Fitting a Helical Minibinder to Ribosomal Protein bL9

How does a binder cover a greasy patch that has charged side chains and exposed backbone right beside it? Burying carbon is favorable, but a polar group that loses its water needs a new partner. That is the problem posed by this site on the bacterial large ribosomal subunit protein bL9.

The target sequence: MKIILTKDVQDLGGKGEIVDVSKGYARNYLLPKKFGVLATDGALAQAEEMRRAAEEAERAAKAAAEQMAQTLVGQRIVVAARSGDEGKLYGSIAPHDIAFAIEKFTGVTVDQKFIRIDTPIRAIGMHEVGIKPHAAVEFRVSLDVIPA

The starting minibinder, 94 residues long: SNNLSPEMRALLEEELENFRRDFRATMEALAESGADDDELIEEGMKVNVKFLRRVEEIFREHGAEDLFDSEKYEDKADDIMDSIMRDVFGDDDD

The predicted pose of the binder on its target:
């Protein structure tokens, strides 16, 4: 009989793992004491569907990140910022400013969480930032910071 | 023939005896230590799962997966465990 563990069992398996146990032992001890639940055809089918959906979503996320890289690599993204004397910005360019500029000029939506700024951007001129939309996809874009 | 080989039969009987010995030793040790119900159930589960995995492995190693009747070995294990649990924990005044 297959059961899905609802507790971690040392040296056997973690919560959510499927184990084969004898039918009587499961019915008399494991199920009543909530060590696990029956791995019914419905529960197994649902778990398989969720796993397949997660794998498909991961592939789609990676493919979308690769397409973003192909579209944005080598692009010059213009960011307007207020500056003072000699082209020094009053603050630094934030990730949300970069995400907004990318979307405005390219139509590509970039979550600001993906933006990597290695050195604070505090001056007018050309800068580079990293974009990492996926664990396996990282690229750089050029920013052209101009006076507002 | 399509029946289990003498070698498989010997291995499977040996595994039944290993299971009987291991389960009894485990339950006796836990009874002596005063283990609670959750501990008894958890340790008993480990021995039960290990036995069923080993039986399935023997069938796989001998190319006899089509002959594997898991319910047969589950029933044998349940009979053994019921007997041992009665012997170790189910004291009657008789």
């Amino acid at each position: 009989m297959k059961i899905i563990l609802t507790k971690d069992v040392q040296d056997l398996g973690g919560k959510g793992e499927i184990v084969d146990v004898s039918k009587g032992y499961a019915r008399n001890y494991l199920l009543p004491k909530k060590f696990g639940v029956l791995a019914t055809d419905g529960a197994l089918a649902q778990a398989e569907e969720m796993r397949r959906a997660a794998e498909e979503a991961e592939r789609a996320a990676k493919a979308a990140a690769e397409q973003m890289a192909q579209t944005l690599v080598g692009q010059r993204i213009v960011v307007a910022a207020r500056s003072g004397d000699e082209g020094k910005l009053y603050g630094s360019i934030a990730p949300h400013d970069i995400a907004f500029a990318i979307e405005k000029f390219t139509g590509v939506t970039v979550d600001q969480k993906f933006i990597r700024i290695d050195t604070p951007i505090r001056a007018i001129g050309m800068h580079e930032v990293g974009i990492k939309p996926h664990a396996a996809v990282e690229f750089r874009v050029s920013l052209d910071v101009i006076p507002a | 023939s399509n029946n289990l080989s003498p070698e498989m039969r010997a291995l499977l009987e040996e595994e039944l005896e290993n299971f009987r010995r291991d389960f009894r030793a485990t339950m006796e040790a836990l009874a002596e230590s005063g283990a609670d119900d959750d501990e008894l159930i958890e340790e008993g589960m480990k021995v039960n799962v290990k036995f069923l995995r080993r039986v399935e492995e023997i069938f796989r190693e001998h190319g006899a997966e089509d002959l594997f009747d898991s319910e047969k070995y589950e029933d044998k294990a349940d009979d053994i465990m019921d007997s041992i649990m009665r012997d170790v924990f189910g004291d009657d005044d008789d």

However plausible they seem, the structures and binding effects described here are all computed, not measured.

At the start, the binder's second helix lies across the target's Val9, Leu12, Val21, Leu30 and Phe35. Its third helix meets the target stretch from Ser22 to Tyr25 and reaches Tyr29. We compare each candidate with the parent, meaning the best design so far.

Does the binder gain or lose affinity with E42W and K46L?

Result: It is predicted to lose affinity, so the parent stays. In the parent, Glu42 rests against target Val9 and Phe35, while Lys46 touches Val9 and hydrogen-bonds to the Gln10 backbone. Leucine's side chain cannot make that bond, and tryptophan may be too bulky, but the candidate has no reliable bound structure to check.

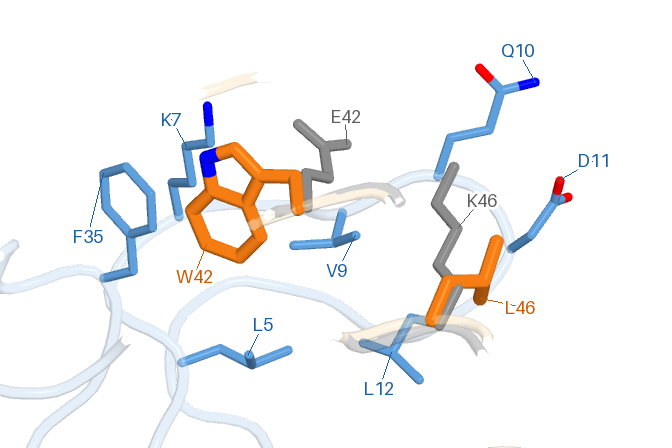
E42W and K46L near target Val9, Gln10 and Phe35, with old side chains gray, new ones orange and target residues blue. The close-ups each come from a single predicted structure, whose polar contacts are dashed; the description keeps to bonds found in a majority of the models.

What is the impact of E56D and A77S on binding strength?

Result: Predicted binding strength decreases, and neither mutation is kept. Shortening binder Glu56 removes its close approach to the like-charged target Asp20. Position 77 only grazes target Ser22 either way, and binder Met45 gains contact with target Val21. These contacts do not explain the loss.

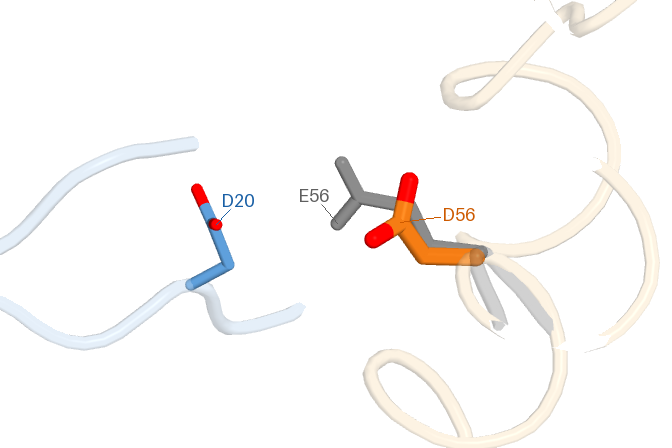
E56D beside target Asp20.

What do E42D and N48Q do to affinity for the target?

Result: They lower predicted affinity sharply and are dropped. Binder Asn48 hydrogen-bonds to both the side chain and backbone of target Ser22. Glutamine's extra carbon may push the amide out of register, while Asp42 offers less surface to target Val9 and Phe35. The candidate's own placement is uncertain.

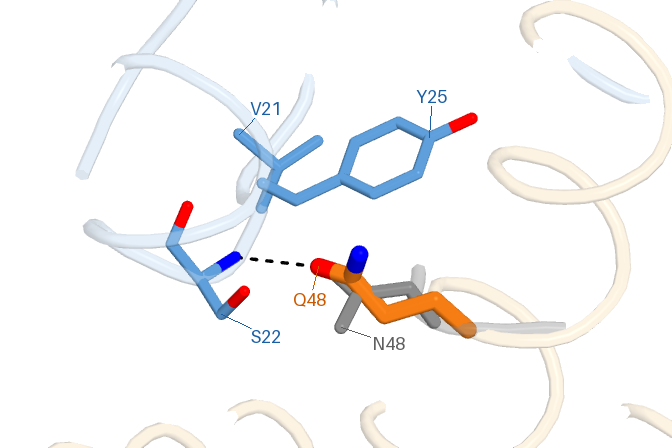
N48Q beside target Val21, Ser22 and Tyr25.

Does a candidate with L40M, I41Q and D78L gain or lose affinity?

Result: It loses a great deal of modelled affinity and has no dependable pose. The parent, which we keep, sets Ile41 against target Tyr29, Lys33 and Phe35, and bonds Asp78 to Ser22 and the Gly24 and Tyr25 backbone. Its Leu40 only brushes Tyr25. Making a packing residue polar, or a hydrogen-bonding residue greasy, could each be costly.

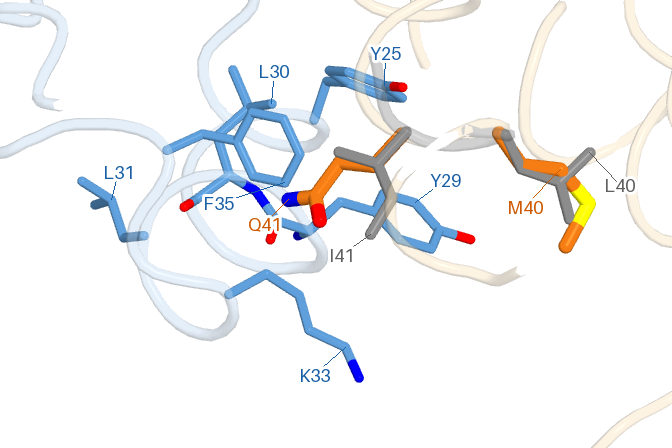
I41Q and L40M laid onto the parent's pose, near target Tyr25, Tyr29, Lys33 and Phe35.

How do M45A, L52F and E71D affect binding strength?

Result: Computed binding strength decreases greatly, and the parent stands. Binder Met45 reaches among target Val9, Leu12, Leu30 and Phe35, where alanine probably leaves a hollow. However, binder Leu52 lies against target Val21 and Ser22, and binder Glu71 pairs with target Lys23. With all three changed and no clear pose, the blame cannot be divided.

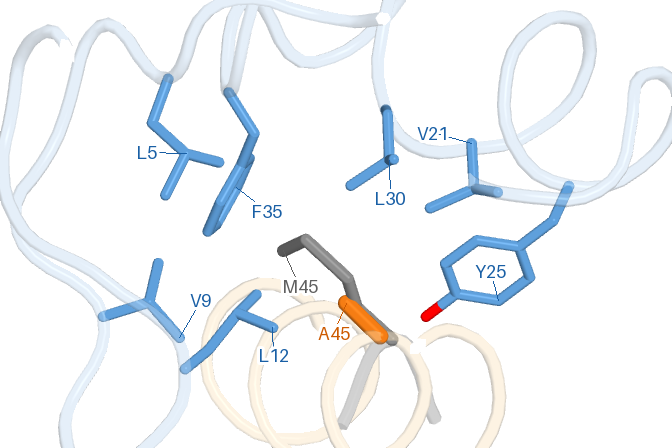
M45A among target Val9, Leu12, Leu30 and Phe35.

What happens to affinity with N48V, V49T and E71D?

Result: Expected affinity falls steeply, and we discard the candidate. Its contacts cannot be trusted, but valine lacks the amide that binder Asn48 offers target Ser22. Threonine brings a hydroxyl to where binder Val49 meets target Leu12, and the shorter Asp71 may struggle to reach target Lys23.

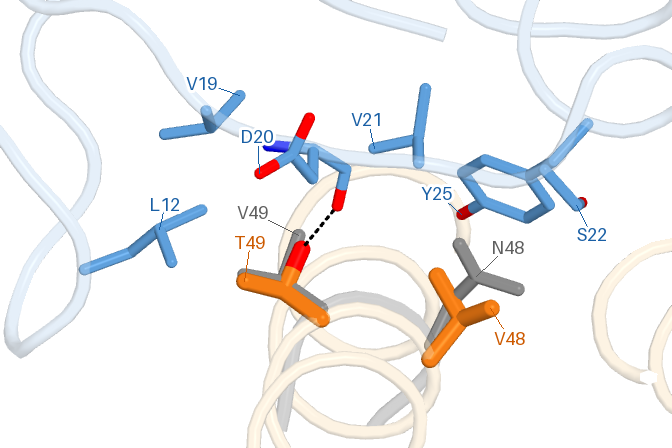
V49T and N48V near target Leu12, Val21 and Ser22.

Is affinity gained or lost with E56R, E74V and M85E?

Result: Much of the predicted affinity is lost, along with a credible pose, so the parent remains. Arginine looks like a good partner for target Asp20. Any benefit may be outweighed by removing binder Glu74, which hydrogen-bonds to the backbone of target Met1 and Lys23, and by placing a charge where binder Met85 leans on target Tyr29.

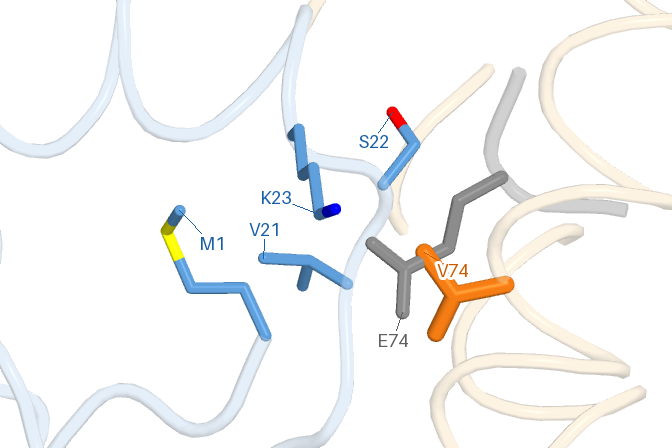
E74V near target Met1, Ser22 and Lys23.

What effect do N48L and M81Y have on binding strength?

Result: Modelled binding strength decreases sharply, and neither is carried forward. Leucine is about the size of asparagine but cannot reproduce its side-chain bonds to target Ser22. Tyrosine may also crowd target Tyr25, which the flexible binder Met81 touches. Both ideas are inferences, since this candidate's position is unresolved.

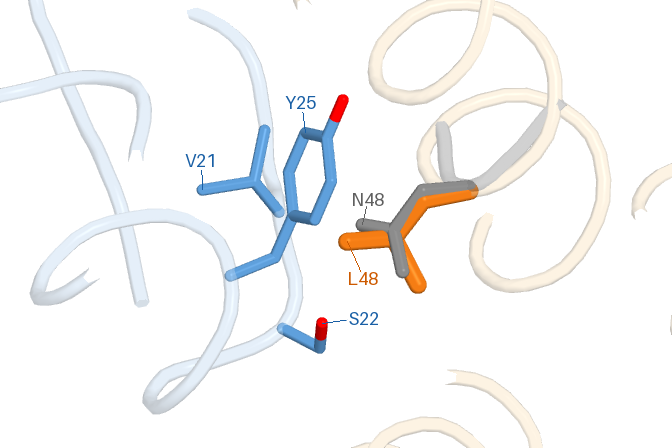
N48L laid onto the parent's pose, beside target Val21, Ser22 and Tyr25.

What do G44E, E74Q and M85F do to affinity?

Result: They lower computed affinity greatly, leaving no trustworthy pose, and the parent holds. Binder Gly44 skims target Tyr25, so there may be little room for glutamate. Gln74 gives up a charge that probably strengthens bonds to the target backbone, and Phe85 brings a rigid ring to the position facing target Tyr29.

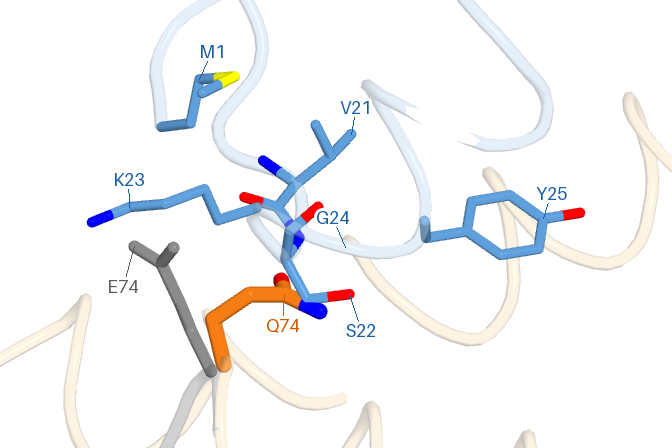
E74Q laid onto the parent's pose, near target Met1, Ser22 and Lys23.

Does the binder gain or lose affinity with M45L, L52M and M81I?

Result: It gains predicted affinity and becomes the parent. Binder Leu45 keeps target Leu12 and Leu30 but trades Val9 and Phe35 for packing against Val21 and Tyr25. Binder Met52 meets target Asp20 and Val21, leaving Ser22, and Ile81 stays on target Tyr25. Binder Phe23 and Asn48 now also press on Tyr25, with Asn48 reaching Val21. Together these hydrophobic swaps seem to improve the fit around that ring.

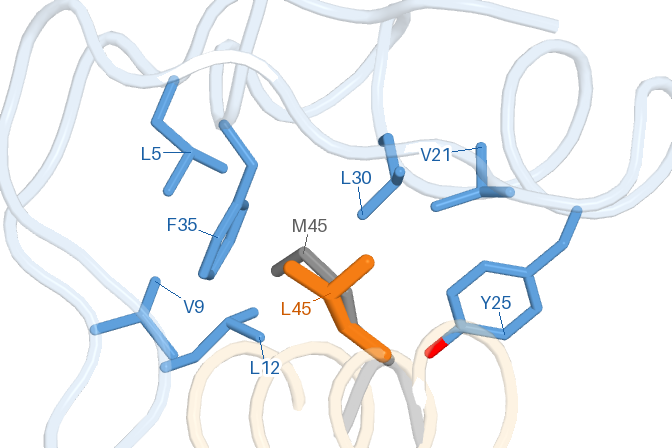
M45L among target Leu12, Val21, Tyr25 and Leu30.

What is the impact of G44R, E56D and I81V on binding strength?

Result: Predicted binding strength decreases greatly, and the candidate, which cannot be placed reliably, is dropped. Once again a long, charged side chain replaces binder Gly44 next to target Tyr25, so crowding is plausible. Val81 also offers that ring less surface, and E56D shortens the acid near target Asp20.

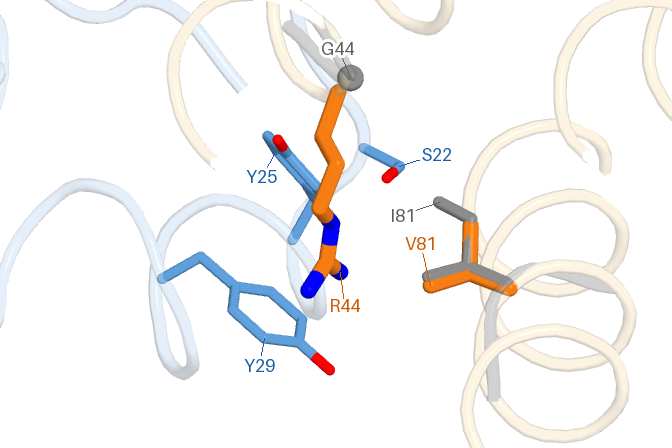
G44R and I81V laid onto the parent's pose, near target Ser22, Tyr25 and Tyr29.

What do K72Y, D78G and R86E do to affinity?

Result: They lower expected affinity steeply and leave the pose uncertain, so we keep the parent. Binder Lys72 and Arg86 have no lasting target contact, which directs suspicion toward D78G. Glycine removes the carboxylate that bonds to target Ser22, Gly24 and Tyr25, and it may loosen the helix too.

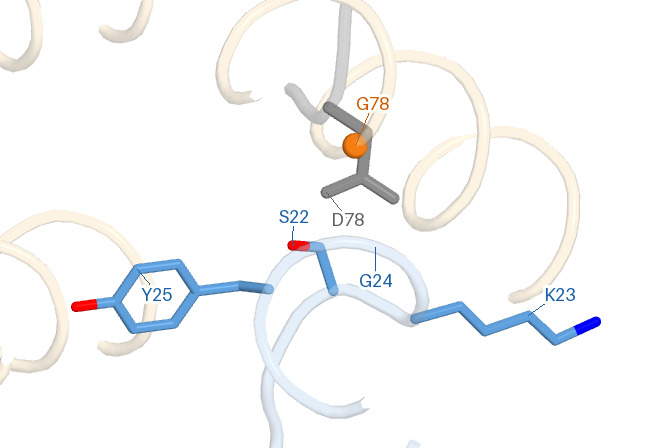
D78G beside target Ser22, Lys23, Gly24 and Tyr25.

Does a candidate with E42V and I81F gain or lose affinity?

Result: It loses modelled affinity and is set aside. In the current parent, Glu42 touches target Val9 and bonds to the Gln10 backbone, whereas Val42 meets Phe35. Binder Phe81 reaches target Tyr29 as well as Tyr25, but binder Phe23 loses Tyr25, Leu45 loses target Val21, and Asp37 loses its salt bridge to target Lys33. The larger ring may disturb the surrounding fit.

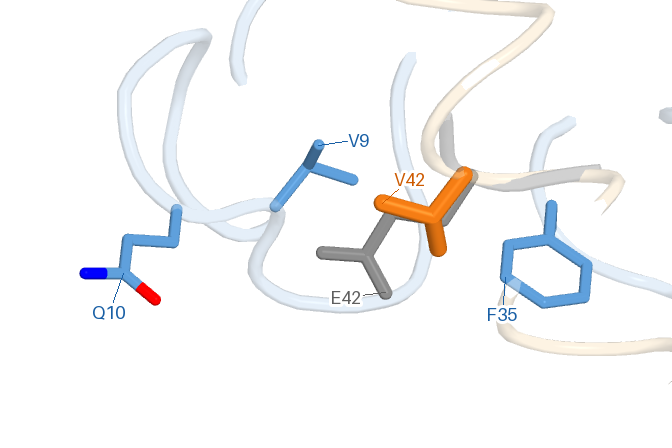
E42V near target Val9, Gln10 and Phe35.

How do E42I and S70E affect binding strength?

Result: Computed binding strength increases, and both mutations enter the parent. Like valine, Ile42 exchanges target Val9 and Gln10 for Phe35, this time with binder Ile81 intact. Position 70, previously without a steady contact, now brings an acid near target Asp20, which is no obvious help. Hydrophobic contact with Phe35 is a plausible source of the gain, although neither mutation is tested alone.

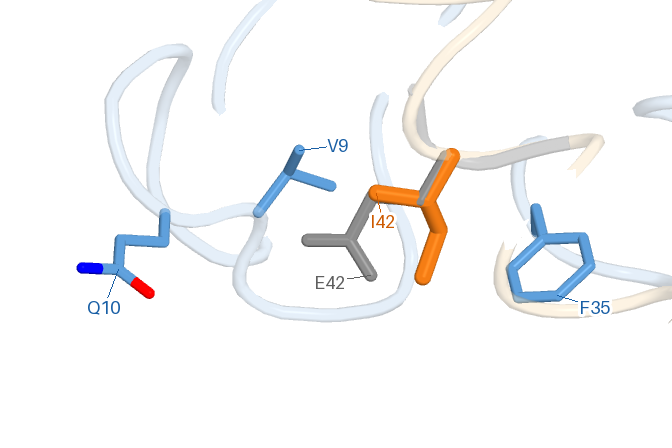
E42I near target Val9, Gln10 and Phe35.

What do L40V, I42L and K72E do to affinity?

Result: They raise predicted affinity, and all three are kept. Binder position 40 still grazes target Tyr25, position 42 still rests on target Phe35, and position 72 still has no steady target partner. Leucine may suit the ring better, but these unchanged contacts do not explain the gain.

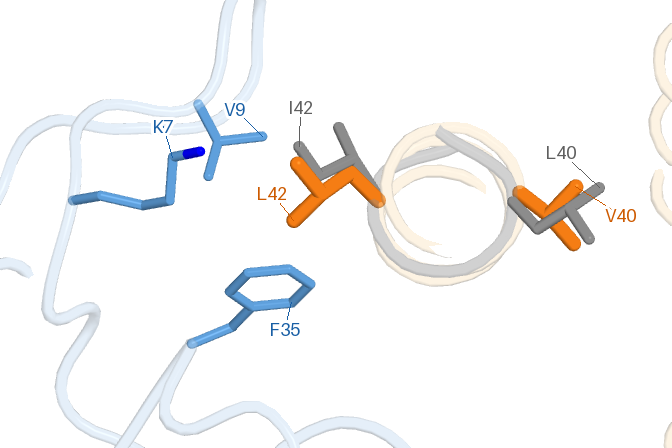
I42L and L40V with target Lys7, Val9 and Phe35.

That candidate is the best overall and is predicted to bind far better than the start. It carries L40V, E42L, M45L, L52M, S70E, K72E and M81I.

Its sequence: SNNLSPEMRALLEEELENFRRDFRATMEALAESGADDDEVILEGLKVNVKFMRRVEEIFREHGAEDLFDEEEYEDKADDIIDSIMRDVFGDDDD

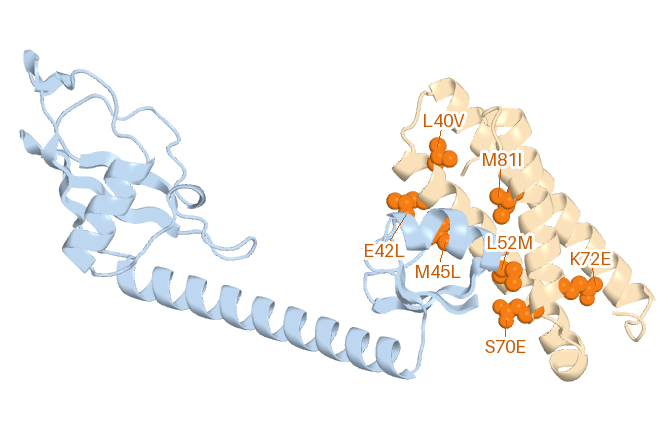
The whole final complex, with the target pale blue, the binder pale orange and side chains that differ from the start as orange spheres.

So what does this target want from a binder? The predictions favor medium-sized hydrophobic side chains along the second helix: Ile41 and Leu42 against target Phe35, Leu45 among target Leu12, Val21 and Leu30, Val49 on target Leu12 and Val19, and Met52 on target Val21. From the other helices, binder Phe23 and Ile81 meet target Tyr25, and binder Met85 covers target Tyr29.

They also favor keeping the binder's Asn48 amide and its Glu74 and Asp78 carboxylates, which bond to the target's Met1 and its Ser22 to Tyr25 stretch. Every candidate that alters one of these fares far worse, though always with other mutations present.

With the same caution, the predictions argue against long, charged side chains at binder position 44, alanine at 45, polar replacements at 41, 49 and 85, and aromatic rings at 42, 52, 81 and 85. The favored designs adjust the shape of the hydrophobic face while preserving the hydrogen bonds around target Ser22.